Side-chain swaps in a minibinder against Smc

The target is the chromosome partition protein Smc from Nitrobacteraceae.

Target sequence: MTNDSPRGPQTSIEKESELRRARDRMIARDRLIDEMVENNERQIKNEHARGGAEIELACARREAAGAQAGAAANAELDRAAARLEALRQEHRRLVAEREWLNTSLREIDNGPSSDEHERSGHA

Starting binder sequence: VTFEEVRKEFEENKKDFIEFGPEFKEIADSWEAKLNRAEEKNDEFLLALVSLQVAGMKRFLEEFSN

The predicted pose of the binder on its target:
């Protein structure tokens, strides 16, 4: 009688507090999922833009390497290289954001003491 | 995971989940909208994210449905 379970809800106040925390956790998860979707859409658009910029840079390099290359061809080369680099910077930011979102989602699901950074279903 | 598996699990658990109050119904409605969008666009990335939401719903019900 004196040694009860150290867990389990012991009052209606404790049960309501646990329910509220669970609700808030699920709202936070839903918000993170929305951000993951937006991040994925931006990564897809960025991937397409980088593909196009890579082609444009290759073309600009060929023009600048020609025997008749001048200031205009070199300026175009510089512009194409800068555009590709800006898109690569954006890609790195989107990837870092994705990693942060994944980590945040795992922390919500498992709390601060999560021992797995990977999904267990890979085996 | 398939669209059919996620839809089935969502529908199996939604009724018990929304009985916890209007905030839980709003959460379920948001998740259902995402599932509908994934099904309409055949979007497997979004489906995987919704599958995580359905797993969370099931864990909640296991904890609080007594």

Every structure and outcome here comes from a computer prediction, and none has been measured in an experiment.

Our first variant swaps binder Arg37 to Asn, and the calculation disfavors it. In the starting design, our baseline for now, this arginine reaches from the binder's second helix to form a salt bridge with target Glu41. Asparagine is shorter and neutral, and with it the binder has no reliable placement on the target. The lost charge pair is a likely reason.

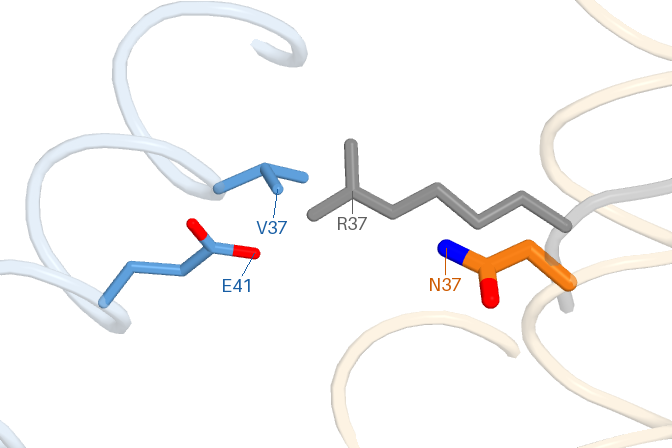
Binder Arg37 to Asn beside target Val37 and Glu41, with the old side chain gray, the new one orange and the target's residues blue. Throughout, dashed lines are the polar contacts of just the one model drawn; some don't hold up in repeat predictions, and the text doesn't count them.

On the binder's third helix, Gln53 to Tyr is also disfavored. The glutamine hydrogen bonds to target Arg29 and Asp30 while resting against target Ile33. Its slim amide, both a donor and an acceptor, suits those oppositely charged neighbors. Tyrosine leaves the modelled complex uncertain, perhaps because a rigid ring fits poorly in that space.

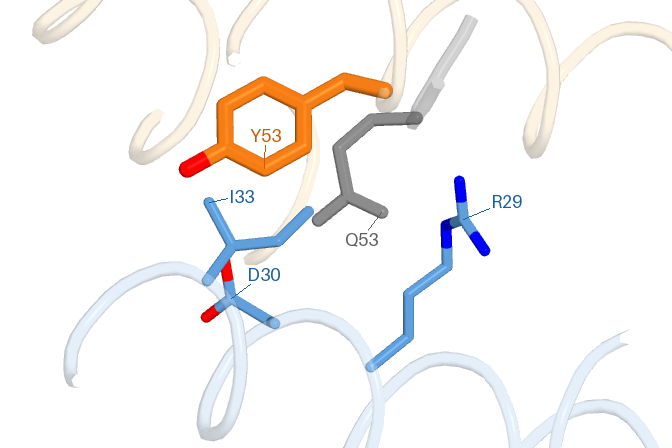
Binder Gln53 to Tyr, with target Arg29, Asp30 and Ile33.

Next is Lys34 to Arg on the binder's second helix, which the calculation disfavors. The lysine pairs with target Asp30 and Asp34 and lies against target Ile33. Arginine keeps the positive charge, yet no convincing complex emerges, so the shape of the charged group seems to matter too.

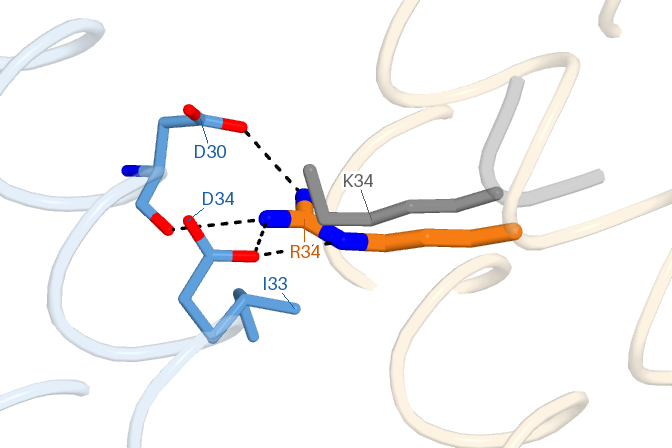
Binder Lys34 to Arg, with target Asp30, Ile33 and Asp34.

Now take three binder swaps together: Glu23 to Trp, Lys34 to Leu and Gln53 to Met. The combination is disfavored. Glu23 makes a salt bridge with target Arg23, so all three swaps replace a polar partner of the target's charges with a largely hydrophobic side chain. That may be why the binder's position becomes uncertain, though we cannot single out one swap.

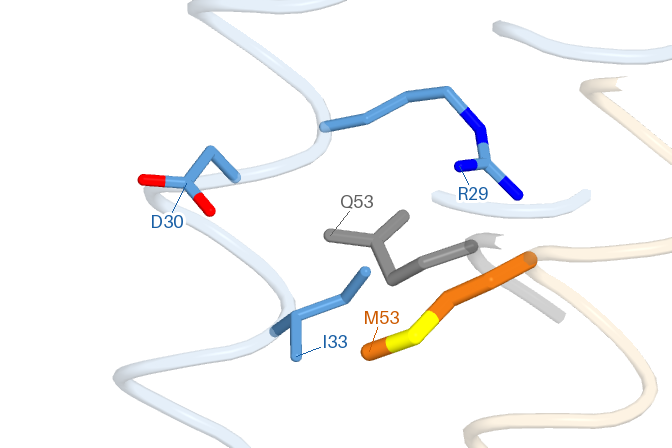
Binder Gln53 to Met, with target Arg29, Asp30 and Ile33.

Leu52 to Arg, on the binder's third helix, is favored by the calculation. The leucine's contact is a backbone hydrogen bond with target Arg29, whereas the arginine only grazes target Arg29 and Leu105. These contacts do not explain the gain. The variant with Arg52 becomes the baseline.

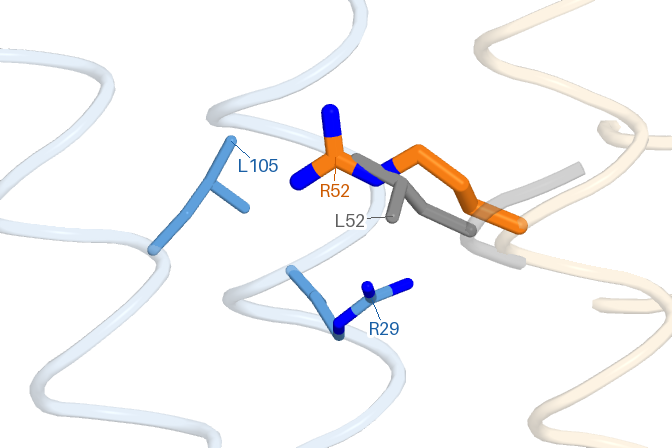
Binder Leu52 to Arg, with target Arg29 and Leu105.

On this baseline, binder Lys34 to Arg comes up again and is strongly disfavored. Here the lysine has a salt bridge to target Asp34, and once more arginine leaves the complex unresolved. Seeing this in two backgrounds suggests that lysine's compact ammonium group suits the acidic patch better than a broad, flat guanidinium group.

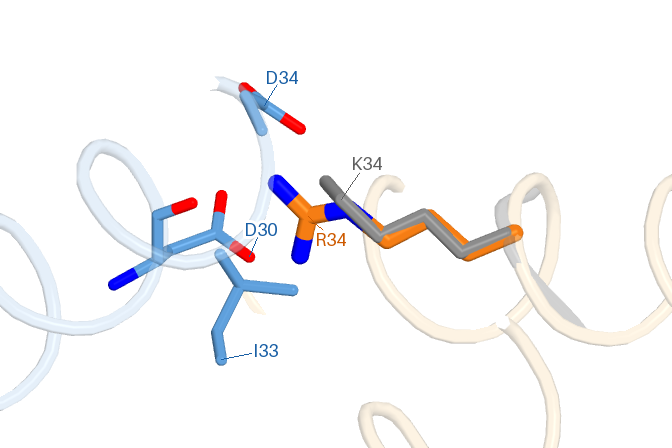
Binder Lys34 to Arg, superimposed on the earlier design's pose, with target Asp30, Ile33 and Asp34.

The calculation is essentially indifferent to Phe24 to Val, on the binder's second helix. Both side chains lean on target Arg23, so a small branched group appears able to supply that contact in place of a ring. The baseline keeps Phe24.

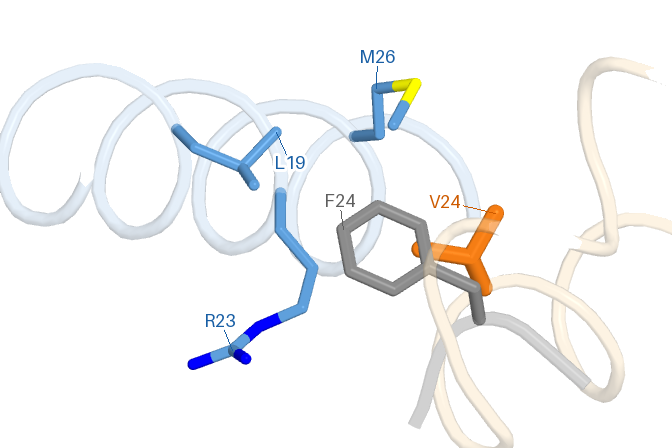
Binder Phe24 to Val, with target Leu19, Arg23 and Met26.

Phe45 to Tyr, on the binder's third helix, is neither favored nor disfavored. Phenylalanine sits against target Met36, Asn40 and Arg98, and the more polar tyrosine retains only Asn40. Elsewhere, binder Gln53 shifts its hydrogen bond from target Arg29 to Asp30, and binder Arg59 gains a salt bridge with target Asp109 while nearing the like charge of target Arg29. These changes may roughly cancel, and Phe45 stays.

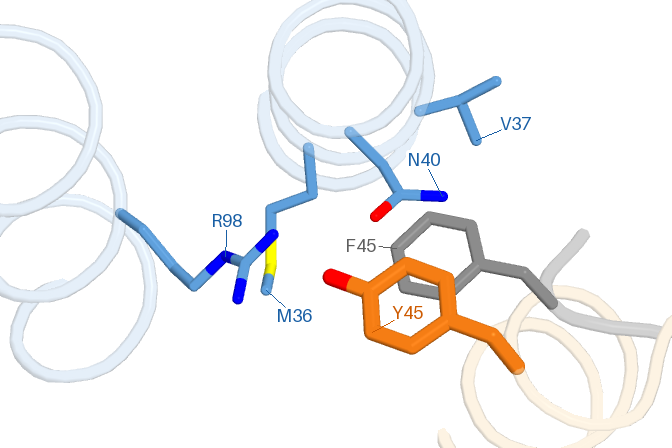
Binder Phe45 to Tyr, with target Met36, Val37, Asn40 and Arg98.

The next variant combines Glu23 to Asp, Ile27 to Gly and Lys34 to Glu on the binder's second helix, and it is disfavored. In the baseline these residues meet target Arg23, Ile27 and Asp34, respectively. The variant gives no dependable structure to inspect. Glycine removes a packing side chain and tends to loosen helices, and glutamate at 34 would face an acid, but neither explanation is tested alone.

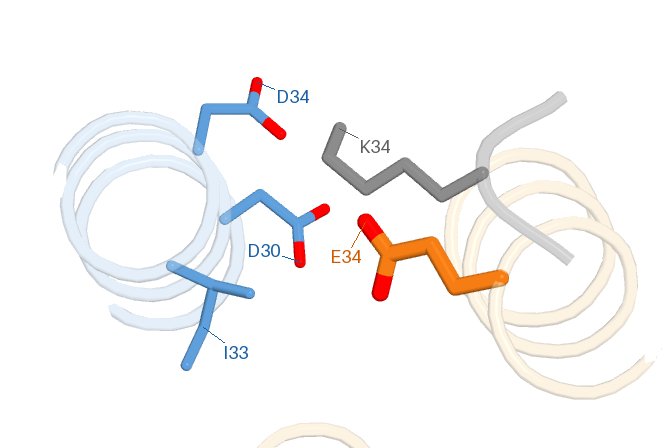
Binder Lys34 to Glu, with target Asp30, Ile33 and Asp34.

Another trio, binder Arg37 to Lys, Phe45 to Tyr and Leu49 to Val, is heavily disfavored by the calculation. Leu49, on the third helix, covers a hydrophobic patch of target Ile33, Met36 and Val37, and the variant cannot be placed with confidence. Since the tyrosine alone makes little difference, suspicion falls on the shorter reach at 37 and 49, or on the combination.

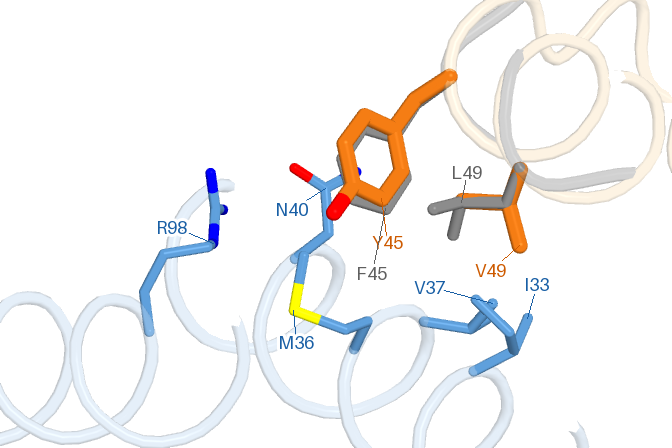
Binder Phe45 to Tyr and Leu49 to Val, superimposed on the earlier design's pose, with target Ile33, Met36, Val37, Asn40 and Arg98.

Binder Arg52 to Ser comes next, and the calculation favors it. Where arginine only brushes the target, serine makes a hydrogen bond to target Arg29, while binder Gln53 trades its bond with that arginine for one with target Asp30. A small, neutral hydroxyl is plausibly a better neighbor for a positive residue than another positive charge is. Ser52 joins the baseline.

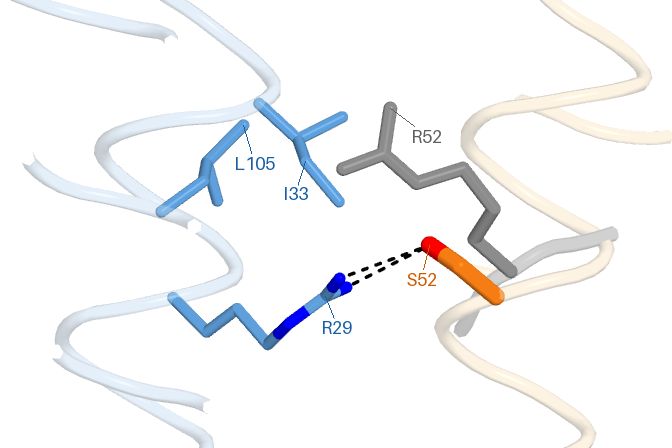
Binder Arg52 to Ser, with target Arg29, Ile33 and Leu105.

Further along the binder's third helix, Phe60 to His is strongly disfavored. The phenyl ring lies across target Leu19, Ala22 and Met26, a nonpolar strip along one helix face. Histidine is also a ring, but a smaller and more polar one, which probably suits this strip poorly. With it, the prediction finds no clear binding arrangement.

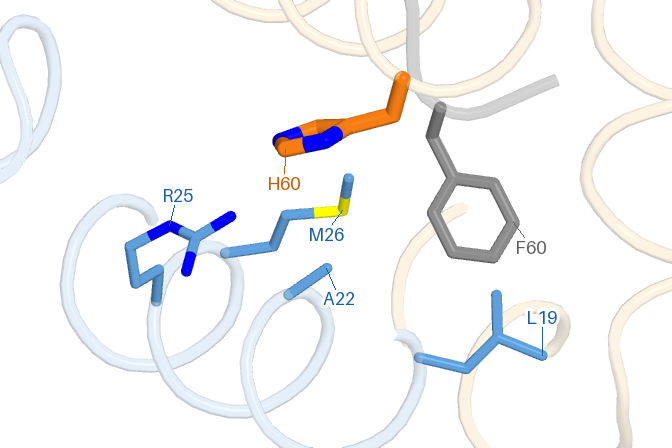
Binder Phe60 to His, with target Leu19, Ala22, Arg25 and Met26.

The calculation disfavors binder Arg37 to Thr by a wide margin. The salt bridge to target Glu41 disappears, and threonine makes no lasting contact in its place. Together with the asparagine result, this suggests that the position needs a long, positively charged side chain.

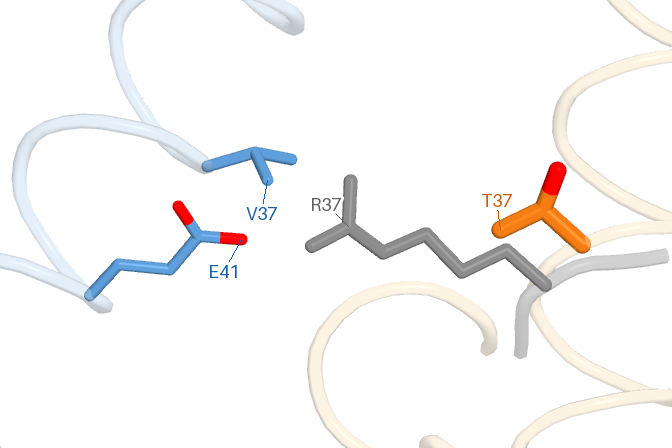
Binder Arg37 to Thr, with target Val37 and Glu41.

Binder Phe60 to Leu is disfavored. Leucine holds on to target Met26 but no longer reaches Leu19 or Ala22. The loss spreads, too: binder Phe24 parts from target Met26, and binder Phe64 from target Ala22. Being hydrophobic is apparently not enough here.

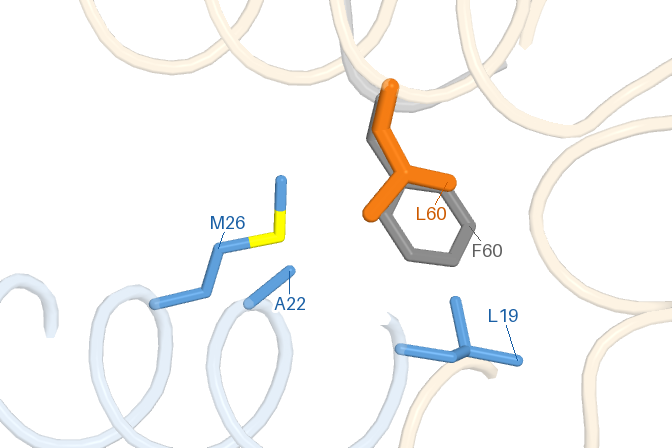
Binder Phe60 to Leu, with target Leu19, Ala22 and Met26.

With binder Phe60 to Met, the calculation again disfavors the variant. Methionine, although flexible, also touches only target Met26, and binder Phe24 again loses its contact with that residue. All three replacements point toward a need for a broad, nonpolar ring that spans the strip.

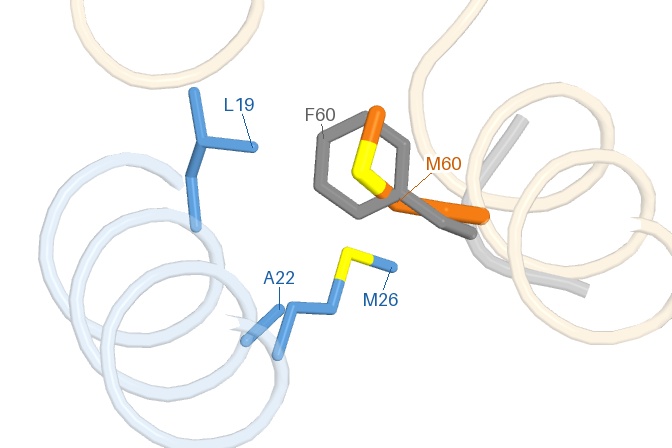
Binder Phe60 to Met, with target Leu19, Ala22 and Met26.

One turn back along the same binder helix, Gly56 to Glu is favored. Glycine has no stable contact with the target. Glutamate lies against target Met26 and forms a salt bridge with target Arg29, so both its carbon stem and its charged tip seem useful. Replacing glycine may also steady the helix. We carry Glu56 forward.

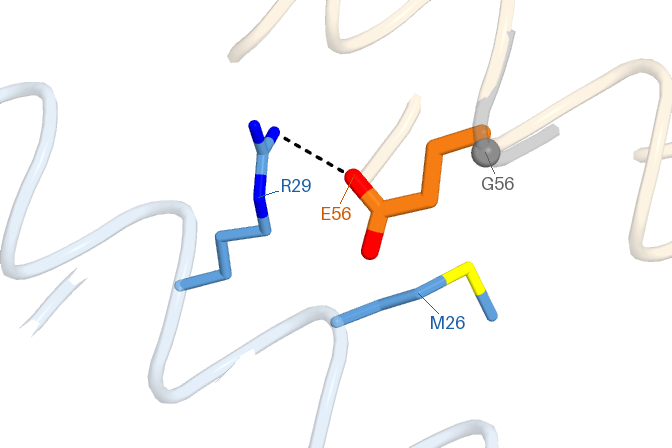
Binder Gly56 to Glu, with target Met26 and Arg29.

Binder Phe24 to Trp comes out about level with the baseline. Phenylalanine now contacts target Leu19, Arg23 and Met26. Tryptophan keeps the first two, and binder Ile27 picks up the contact with Met26. With valine also tolerated earlier, this position seems relaxed about the size of its hydrophobic group. Phe24 remains.

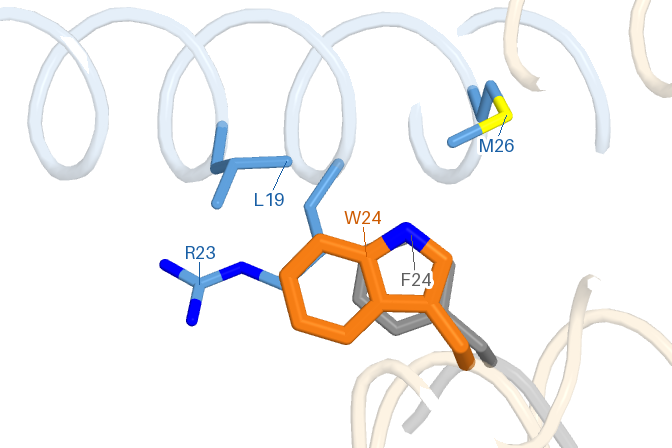
Binder Phe24 to Trp, with target Leu19, Arg23 and Met26.

Together, binder Ser30 to Asn, Arg37 to Trp and Ser52 to Trp are sharply disfavored by the calculation. The two serines hydrogen bond to target Asp30 and Arg29, respectively, and the arginine pairs with target Glu41. The variant has no trustworthy pose. Losing those polar links and adding two bulky rings could each contribute, and we cannot separate the effects.

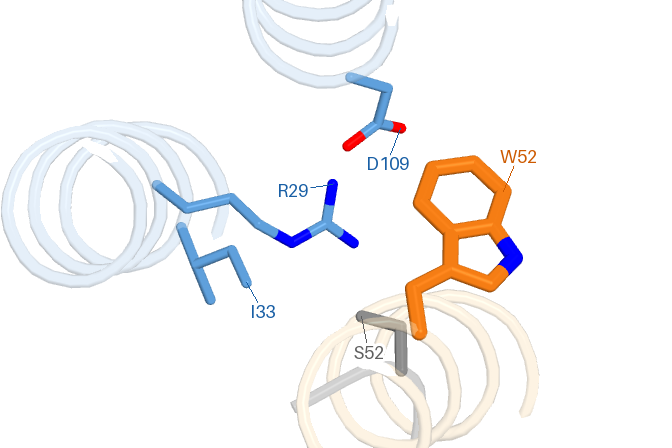
Binder Ser52 to Trp, with target Arg29, Ile33 and Asp109.

Now consider binder Glu23 to Asp, Asp43 to Ser and Leu46 to Ala, a set the calculation favors. Aspartate preserves both the packing and the salt bridge with target Arg23. In the loop before the third helix, Asp43 has no persistent contact, while serine lightly touches target Asn40. On that helix, Leu46 only skims target Val37, whereas alanine settles against it. Binder Lys41 also gains a contact with target Glu41. Smaller side chains may let this region sit closer, but the credit belongs to the set, and all three swaps are kept.

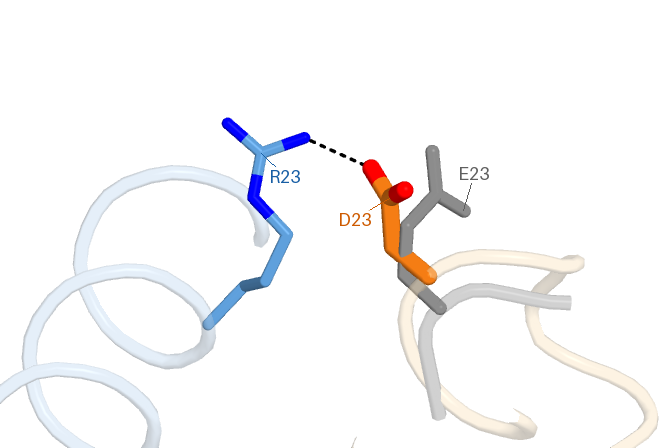
Binder Glu23 to Asp, with target Arg23.

That variant is the best design overall. It differs from the start by Glu23 to Asp, Asp43 to Ser, Leu46 to Ala, Leu52 to Ser and Gly56 to Glu. The calculation strongly favors it over the starting binder, and its interface is predicted with confidence.

Final binder sequence: VTFEEVRKEFEENKKDFIEFGPDFKEIADSWEAKLNRAEEKNSEFALALVSSQVAEMKRFLEEFSN

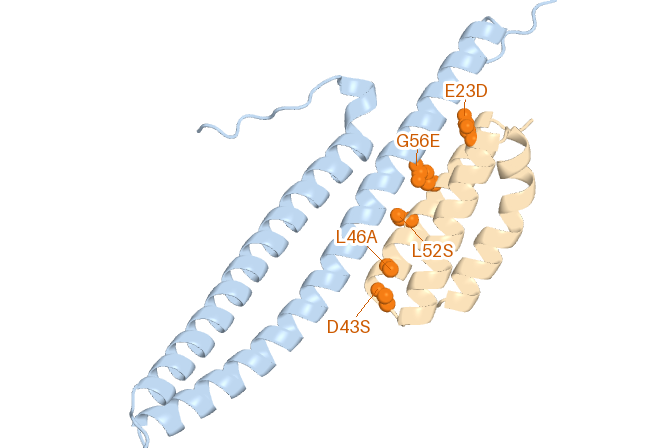
The whole final complex, with the target pale blue, the binder pale orange and the side chains that differ from the start as orange spheres.

So what does this target want from a binder? Over its nonpolar strip of Leu19, Ala22 and Met26, the predictions favor phenylalanine at binder position 60, in a cluster with Phe17, Phe20, Phe64 and a more forgiving hydrophobic residue at 24. Further along, binder Phe45, Ala46 and Leu49 cover target Met36, Val37 and Ile33, respectively, although the alanine is supported only as part of a set.

For the target's charges, the predictions favor partners matched in both chemistry and reach. Target Arg29 is best served by a small hydrogen-bonding serine at binder position 52 and a glutamate at 56, and target Arg23 pairs with either acid at binder position 23. The target's Asp30, Asp34, Glu38 and Glu41 are met by binder Gln53, Lys34 and Arg37, with further hydrogen bonds from Ser30 and Trp31. The swaps to avoid, on these predictions, are a smaller or more polar residue at 60, a short neutral one at 37, arginine at 34, tyrosine at 53, and combinations that trade several polar contacts for hydrophobic bulk.